# A minibinder against glycerol dehydrogenase

The target is glycerol dehydrogenase from Clostridium sp.

Target sequence: MAGTSRPCSGSEHMISHSIDYILGGRAPHGIQVALGTIISLMLYKEDYSVIIDIYKRLEISLPKLTREEFLRVMDYAPETRKGRYTIFDTIDDKKVYEDIYEELSHMGIF

Starting binder: SAEEIAKEVADALQDLFDDIRKNFKGGASSLFDLADIKRKKKDGKDVTIVEVTLKDKNGTVYTPEIPVKNN

Predicted complex (target, then binder):
Amino acid sequence: MAGTSRPCSGSEHMISHSIDYILGGRAPHGIQVALGTIISLMLYKEDYSVIIDIYKRLEISLPKLTREEFLRVMDYAPETRKGRYTIFDTIDDKKVYEDIYEELSHMGIF
Amino acid sequence: SAEEIAKEVADALQDLFDDIRKNFKGGASSLFDLADIKRKKKDGKDVTIVEVTLKDKNGTVYTPEIPVKNN
Repeated sequence: MAGTSRPCSGSEHMISHSIDYILGGRAPHGIQVALGTIISLMLYKEDYSVIIDIYKRLEISLPKLTREEFLRVMDYAPETRKGRYTIFDTIDDKKVYEDIYEELSHMGIF
Repeated sequence: SAEEIAKEVADALQDLFDDIRKNFKGGASSLFDLADIKRKKKDGKDVTIVEVTLKDKNGTVYTPEIPVKNN
């Protein structure tokens, strides 16, 4: 029988829930998940440029987070789904979050 | 796996499109008449493609593909 566990499932929603908890919410659910999806693809080292272009064509306005806000959100995100193996369990060095913030800032998203 | 990541991306996009259409009564969703999402495997590779089809008001069809490789 094939396994049903997925280490990378749901990280975009965990990020959205963390924004709700840490920052009190910054956008409607689907918009926060859209931001979380970009971040998740960056964590998976997958191509995120295409989804950004889709968001631009839909004229989606992603919430802008400061560096401090972003790092707090990312630090908390694993707590939103405790007991679940996720991409966050593979992160040993939180410098990856700083690198992600710098890239998003360079692209004008933050 | 690539299939699992691609499913999550497709589901997130579908939810976004649904939210835009349900909560918009003639505004931003009027920029695109059609949004469709498919997933397909690329032969000979462990790659899953999320294919999105958008049709704007001018009739231009935009069909971006999001490759998920799970490297």

All structures and binding effects described here are model predictions, not experimental findings.

## The binder's loops and the rim of the site

The first candidate, with binder serine 30 to histidine and asparagine 71 to glutamine, is predicted to be affinity-enhancing. Both residues lie in loops and have no steady contact with the target before or after, so the contacts do not explain the gain. This becomes the working design.

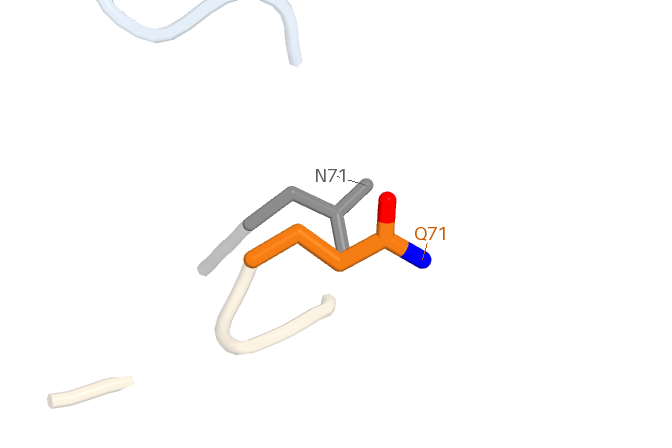
Asparagine 71 to glutamine, with the old side chain gray and the new one orange; target residues, blue in the close-ups, are too distant to appear here. In every panel, a dashed line is a polar contact in that particular model; some don't hold up in repeat predictions, and the text doesn't count them.

If alanine 12 to serine and leucine 31 to glutamate are engineered into the working design, the target is expected to find it a far looser partner. Ala12, in the first helix, grazes target Val33 and Thr37, while Leu31, in the first strand, grazes target Glu59. The candidate has no reliable pose and is dropped. Repulsion between the two glutamates is a possible cause.

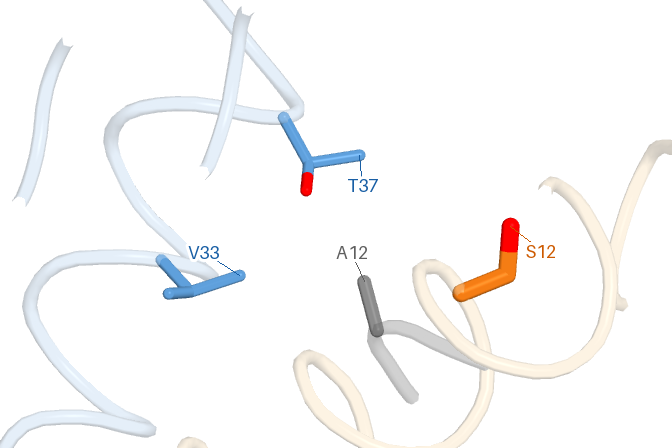
Alanine 12 to serine beside target Val33 and Thr37, overlaid on the earlier pose.

Together, lysine 25 to proline, phenylalanine 32 to leucine and lysine 42 to valine severely compromise predicted affinity. Of the original residues, only Phe32 in the first strand engages the target, resting against Arg57 and Leu58. No dependable pose emerges. Leucine may cover less of that surface, although changing loop Lys25 or strand Lys42 could also disturb the binder's fold.

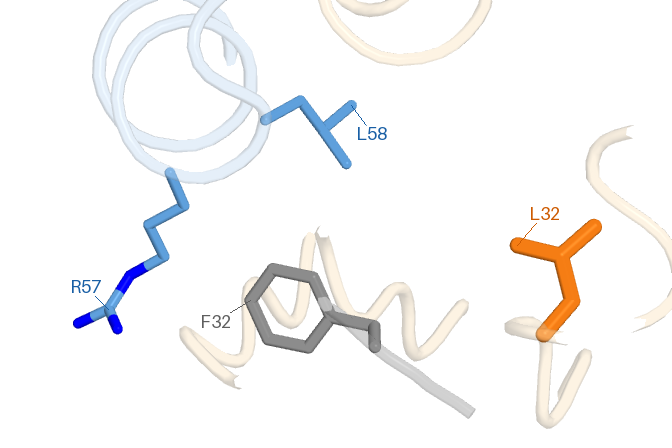
Phenylalanine 32 to leucine beside target Arg57 and Leu58, overlaid on the earlier pose.

Replacing phenylalanine 24 with tyrosine and proline 64 with arginine makes computed binding much weaker. Both are loop residues: Phe24 has no lasting target contact, whereas Pro64 lies against target Ile54. The candidate cannot be placed with confidence, perhaps because a long, charged side chain suits that nonpolar spot poorly.

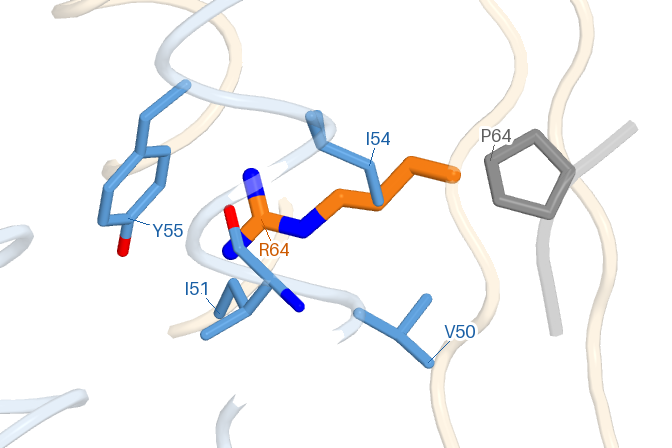
Proline 64 to arginine near target Val50, Ile51, Ile54 and Tyr55, overlaid on the earlier pose.

## The first helix and neighbouring loops

The candidate with leucine 13 to glutamine and leucine 31 to aspartate is predicted to be strongly affinity-lowering. Leu13, in the first helix, normally meets target Ile51, and glutamine would bring a polar amide to that hydrocarbon surface. Aspartate again puts an acid near target Glu59. Either could account for the absence of a reliable pose.

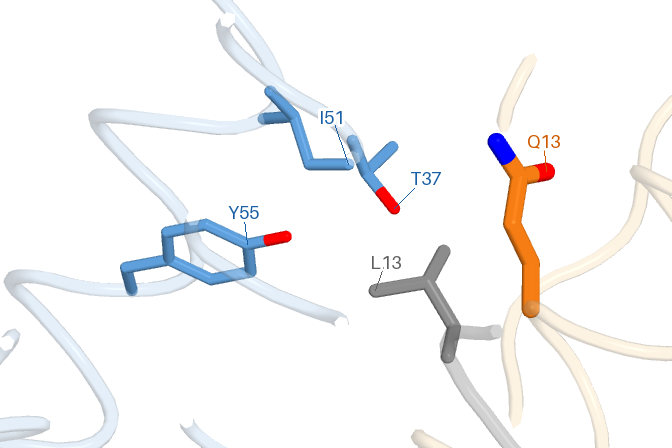
Leucine 13 to glutamine near target Thr37, Ile51 and Tyr55, overlaid on the earlier pose.

With glutamate 8 to arginine and isoleucine 66 to serine, the target is expected to find the binder a much looser partner. Glu8, in the first helix, sits near the like charge of target Glu12, so reversing it might seem helpful. However, loop residue Ile66 covers target Val50, Ile51 and Ile54, a patch that small, polar serine is ill suited to fill. The resulting pose is too uncertain to separate these effects.

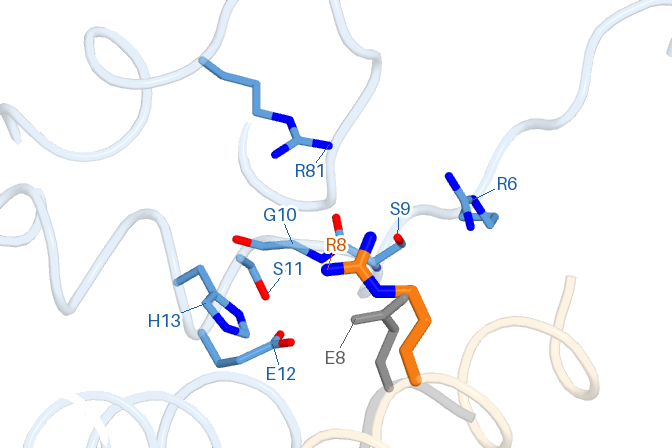
Glutamate 8 to arginine near target Arg6, Ser9, Glu12 and His13, overlaid on the earlier pose.

The combination of phenylalanine 17 to threonine, proline 64 to leucine and glutamate 65 to phenylalanine sharply compromises modelled affinity. Phe17 in the first helix leans on target Leu58; in the loop, Pro64 meets target Ile54 and Glu65 brushes target Val50. No trustworthy pose is found. Threonine offers less nonpolar surface than phenylalanine, and removing proline may loosen the loop.

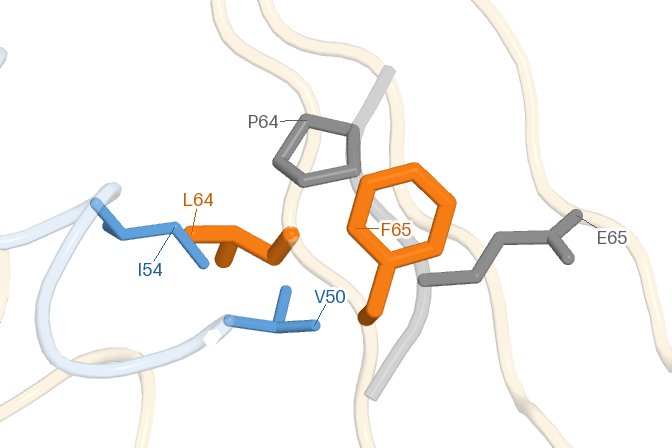
Proline 64 to leucine and glutamate 65 to phenylalanine beside target Val50 and Ile54, overlaid on the earlier pose.

Changing alanine 12 to lysine and alanine 28 to isoleucine makes predicted binding far weaker. The helical Ala12 just reaches target Val33 and Thr37, and the loop's Ala28 just reaches target Leu58. Both replacements add bulk, and lysine adds charge, so crowding is a plausible reason that the candidate finds no settled pose.

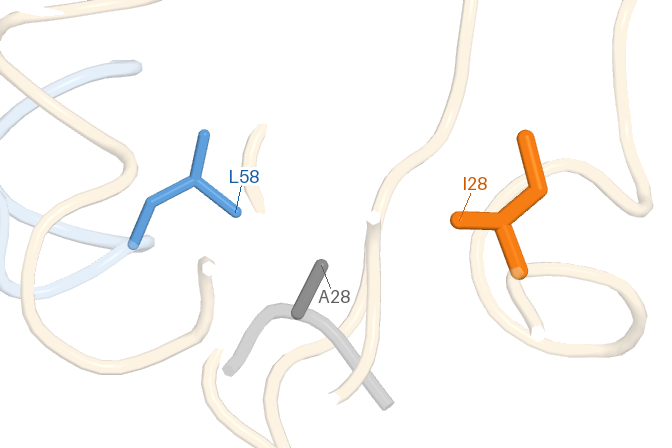
Alanine 28 to isoleucine beside target Leu58, overlaid on the earlier pose.

The candidate bearing isoleucine 20 to alanine and alanine 28 to glycine is modelled as strongly affinity-lowering. Ile20, in the first helix, rests on target Ile60, next to the Leu58 that binder Ala28 grazes. Again the placement is unreliable. Shortening both side chains probably strips nonpolar cover from this end of the site, and the working design stays unchanged.

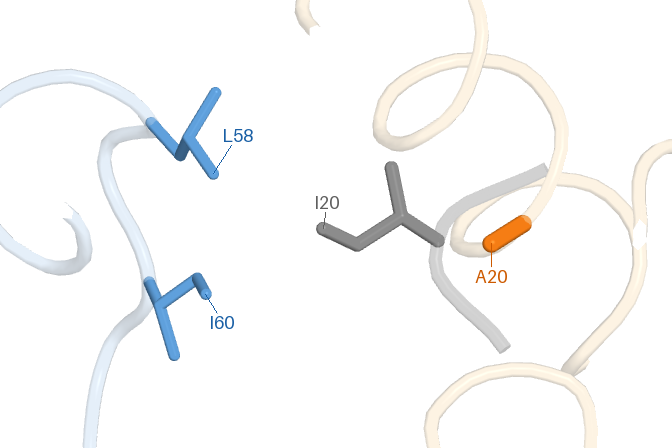
Isoleucine 20 to alanine beside target Leu58 and Ile60.

## Around target Ile51, Tyr55 and Leu58

If leucine 13 to phenylalanine and leucine 16 to phenylalanine are introduced, the target is predicted to find a far looser partner. In the first helix, position 13 extends its reach from target Ile51 to Ile54 and Tyr55. Position 16 keeps target Ile31, Ala34, Tyr55 and Ile60 and adds Leu58. Binder Asp56 even gains a salt bridge to target Arg57, but binder Val52 leaves target Ile54 and binder Ile66 leaves target Ile51. The rigid rings may displace neighbouring packing, so touching more residues need not mean fitting better.

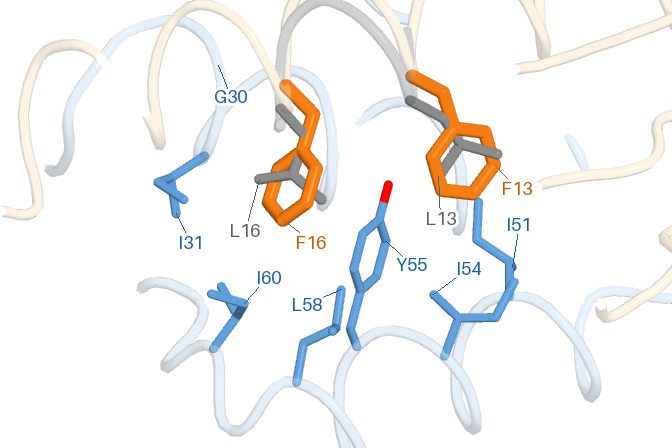
Leucines 13 and 16 to phenylalanine among target Ile31, Ile51, Ile54, Tyr55, Leu58 and Ile60.

Pairing asparagine 23 to valine with alanine 28 to valine compromises predicted affinity. Asn23, at the end of the first helix, loses its faint contact with target Pro28, and position 28 loses its own with target Leu58. Neither valine engages the target, although binder Ile20 now reaches target Leu58 and binder Leu54 reaches target Ile54. These small changes do not clearly explain the decline.

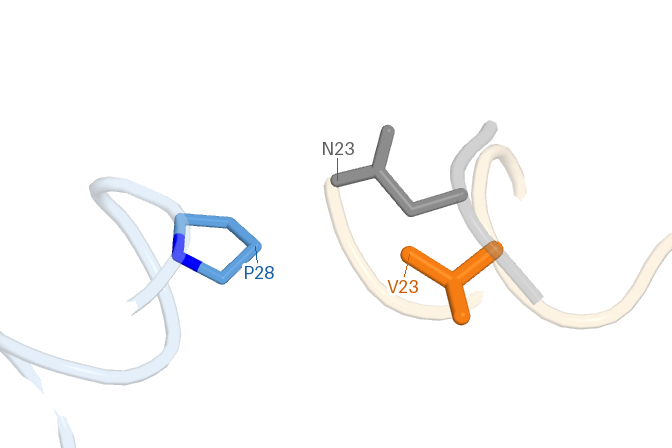
Asparagine 23 to valine near target Pro28.

Combining leucine 13 to phenylalanine, leucine 31 to isoleucine and glutamate 65 to arginine makes modelled binding weaker. Phe13 again spans target Ile51, Ile54 and Tyr55. Binder Ile31 no longer grazes target Glu59, and Arg65, like the glutamate before it, only skims target Val50. The whole binder shifts, possibly to accommodate the ring, and the candidate is set aside.

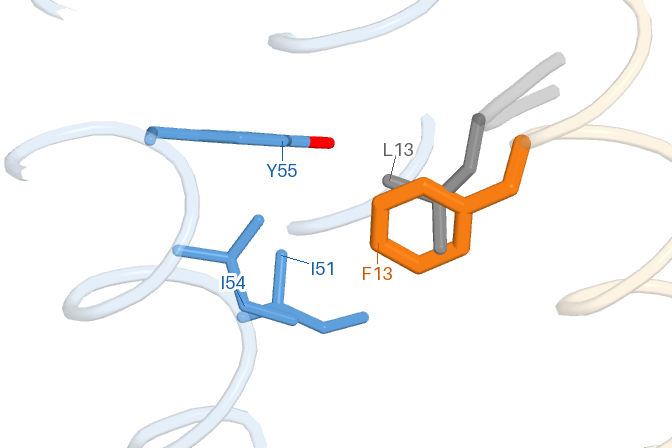
Leucine 13 to phenylalanine against target Ile51, Ile54 and Tyr55.

## Target Glu12, Thr37 and Arg57

The candidate with glutamate 8 to methionine and alanine 12 to serine is predicted to be affinity-enhancing. Met8 removes the like charge near target Glu12 and lays a flexible, nonpolar chain against target Glu12, Ser40 and Leu41. A helical turn away, Ser12 converts a glancing contact into a hydrogen bond with target Thr37. Binder Leu16 slips off target Ile31 and Ala34, and binder Asp19 off target Gly30, yet the pair prevails and enters the working design. Serine's presence here suggests that its earlier failure owed more to the accompanying Glu31.

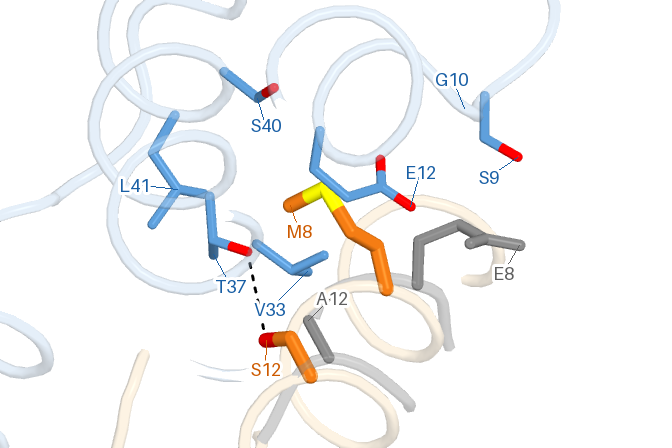
Glutamate 8 to methionine and alanine 12 to serine near target Glu12, Val33, Thr37, Ser40 and Leu41.

If isoleucine 20 to leucine and tyrosine 62 to phenylalanine are added, the target is expected to find a looser partner. Leu20 keeps target Ile60 and also reaches Leu58. In the third strand, Phe62 still lies against target Arg57 but lacks the tyrosine's hydrogen bonds to target Asp53 and Arg57. The missing hydroxyl is a likely cost beside these charged residues, though binder Val68 also loses contact with target Glu46.

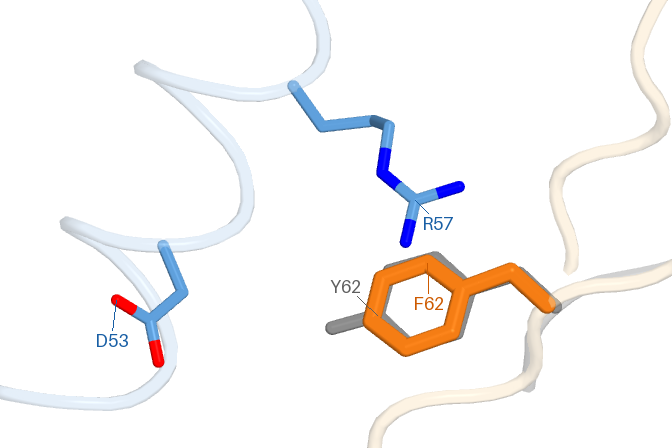
Tyrosine 62 to phenylalanine beside target Asp53 and Arg57.

The set of methionine 8 to tyrosine, tyrosine 62 to isoleucine and proline 64 to leucine greatly compromises computed affinity. It puts a stiff ring where methionine fits against target Glu12, Ser40 and Leu41, removes the group that hydrogen-bonds to target Asp53 and Arg57, and alters the loop over target Ile54. With no credible pose, the loss cannot be assigned to any one replacement.

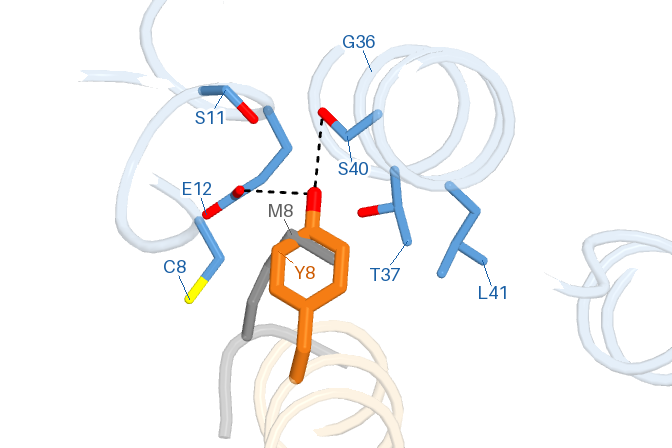
Methionine 8 to tyrosine near target Glu12, Thr37, Ser40 and Leu41.

Changing methionine 8 to glutamate and isoleucine 20 to glycine makes predicted binding far weaker. Position 8 loses target Glu12, Ser40 and Leu41, and position 20 loses target Ile60. The binder moves, with its Phe32, Pro67 and Val68 parting from target Arg57, Asp47 and Glu46, respectively. The first helix appears to lose a nonpolar anchor toward each end, and glycine may also destabilize it.

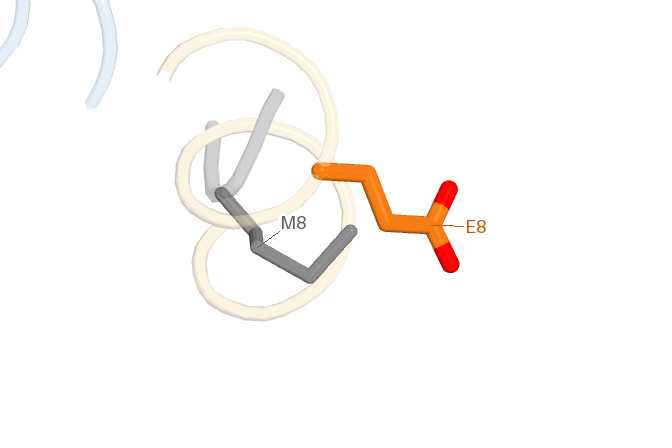
Methionine 8 to glutamate, with the old binder overlaid on the new pose and no target residue near enough to draw.

## Around target Tyr44 and Val50

The candidate with glutamate 4 to methionine, lysine 55 to valine and isoleucine 66 to valine is modelled as affinity-enhancing. Early in the first helix, Glu4 only brushes target Pro7, whereas Met4 settles against target Ser9 and Tyr44, whose ring suits a nonpolar neighbour. Position 55, in the second strand, remains out of contact. The shorter Val66 keeps target Val50 but gives up Ile51 and Ile54.

Nearby, binder Leu13, Ile20 and Pro67 gain target Ile54, Leu58 and Val50, respectively, while binder Phe32 and Val68 lose target Arg57 and Glu46. No single replacement can be credited, and all three join the working design.

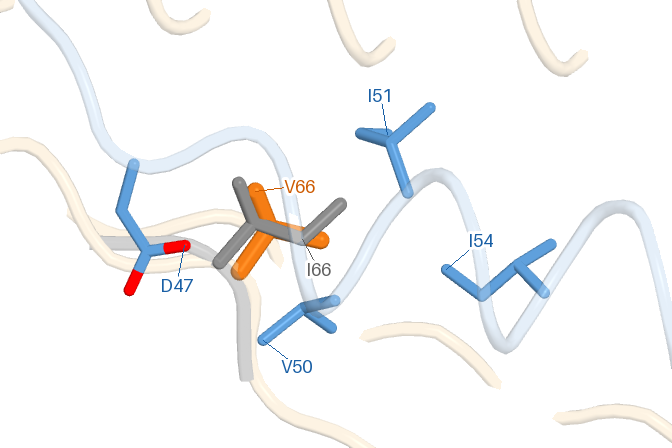
Isoleucine 66 to valine near target Asp47, Val50, Ile51 and Ile54.

With methionine 4 to tyrosine, leucine 16 to phenylalanine and tyrosine 62 to glutamine, the target is predicted to find a much looser partner. Tyr4 retains target Tyr44 but loses Ser9. Phe16 meets the same target residues as leucine, so its bulk wins no new partner, and binder Leu13 loses target Ile54. Gln62 adds a hydrogen bond to target Arg57 and binder Ser12 sits closer against target Thr37, without rescuing the candidate. Crowding by Phe16 would fit its earlier result, but the contacts alone do not account for so large a drop.

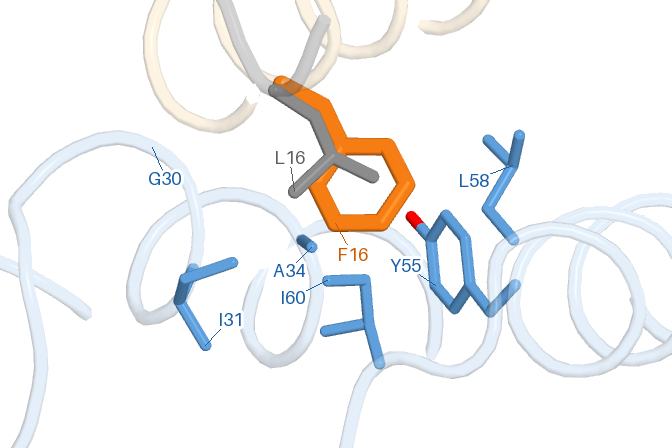
Leucine 16 to phenylalanine among target Gly30, Ile31, Ala34, Tyr55, Leu58 and Ile60.

## The complete interface

The best design carries Met4, Met8, Ser12, His30, Val55, Val66 and Gln71. It is predicted to bind far better than the starting binder, with a confidently modelled interface.

Final binder: SAEMIAKMVADSLQDLFDDIRKNFKGGASHLFDLADIKRKKKDGKDVTIVEVTLVDKNGTVYTPEVPVKNQ

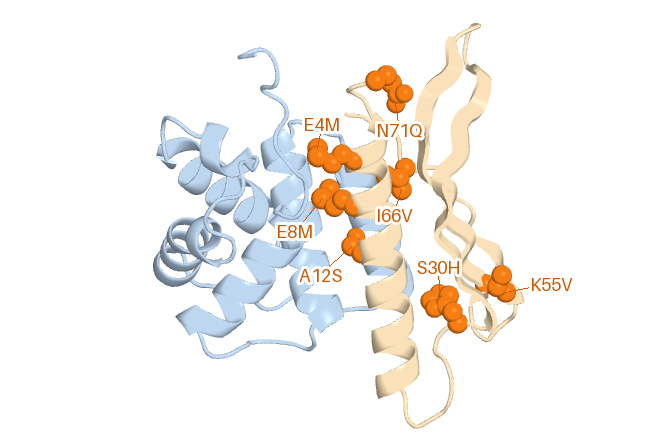
The whole final complex, with the target pale blue, the binder pale orange and side chains that differ from the start as orange spheres.

The predictions favor a first helix with a mostly nonpolar face. Flexible methionines suit binder positions 4 and 8, against target Tyr44 and Leu41, and a small hydroxyl suits position 12, opposite target Thr37. Binder Leu13, Leu16, Phe17 and Ile20 cover the hydrophobic surface formed by target Ile31, Ala34, Ile51, Ile54, Tyr55, Leu58 and Ile60.

Beyond the helix, the predictions favor binder Tyr62 beside target Arg57, Pro64 on target Ile54 and a compact nonpolar residue at 66 on target Val50. Binder Lys69 and Asn70 secure the edge through backbone hydrogen bonds with target Glu46.

They disfavor aromatic rings at binder positions 4, 8, 13 and 16, charge at 8, acids at 31, tiny side chains at 20, and replacement of Ala28, Tyr62 or Pro64. Because every candidate combines replacements, these preferences are inferences, but together they point to closely fitted nonpolar side chains with a few well-placed hydrogen bonds.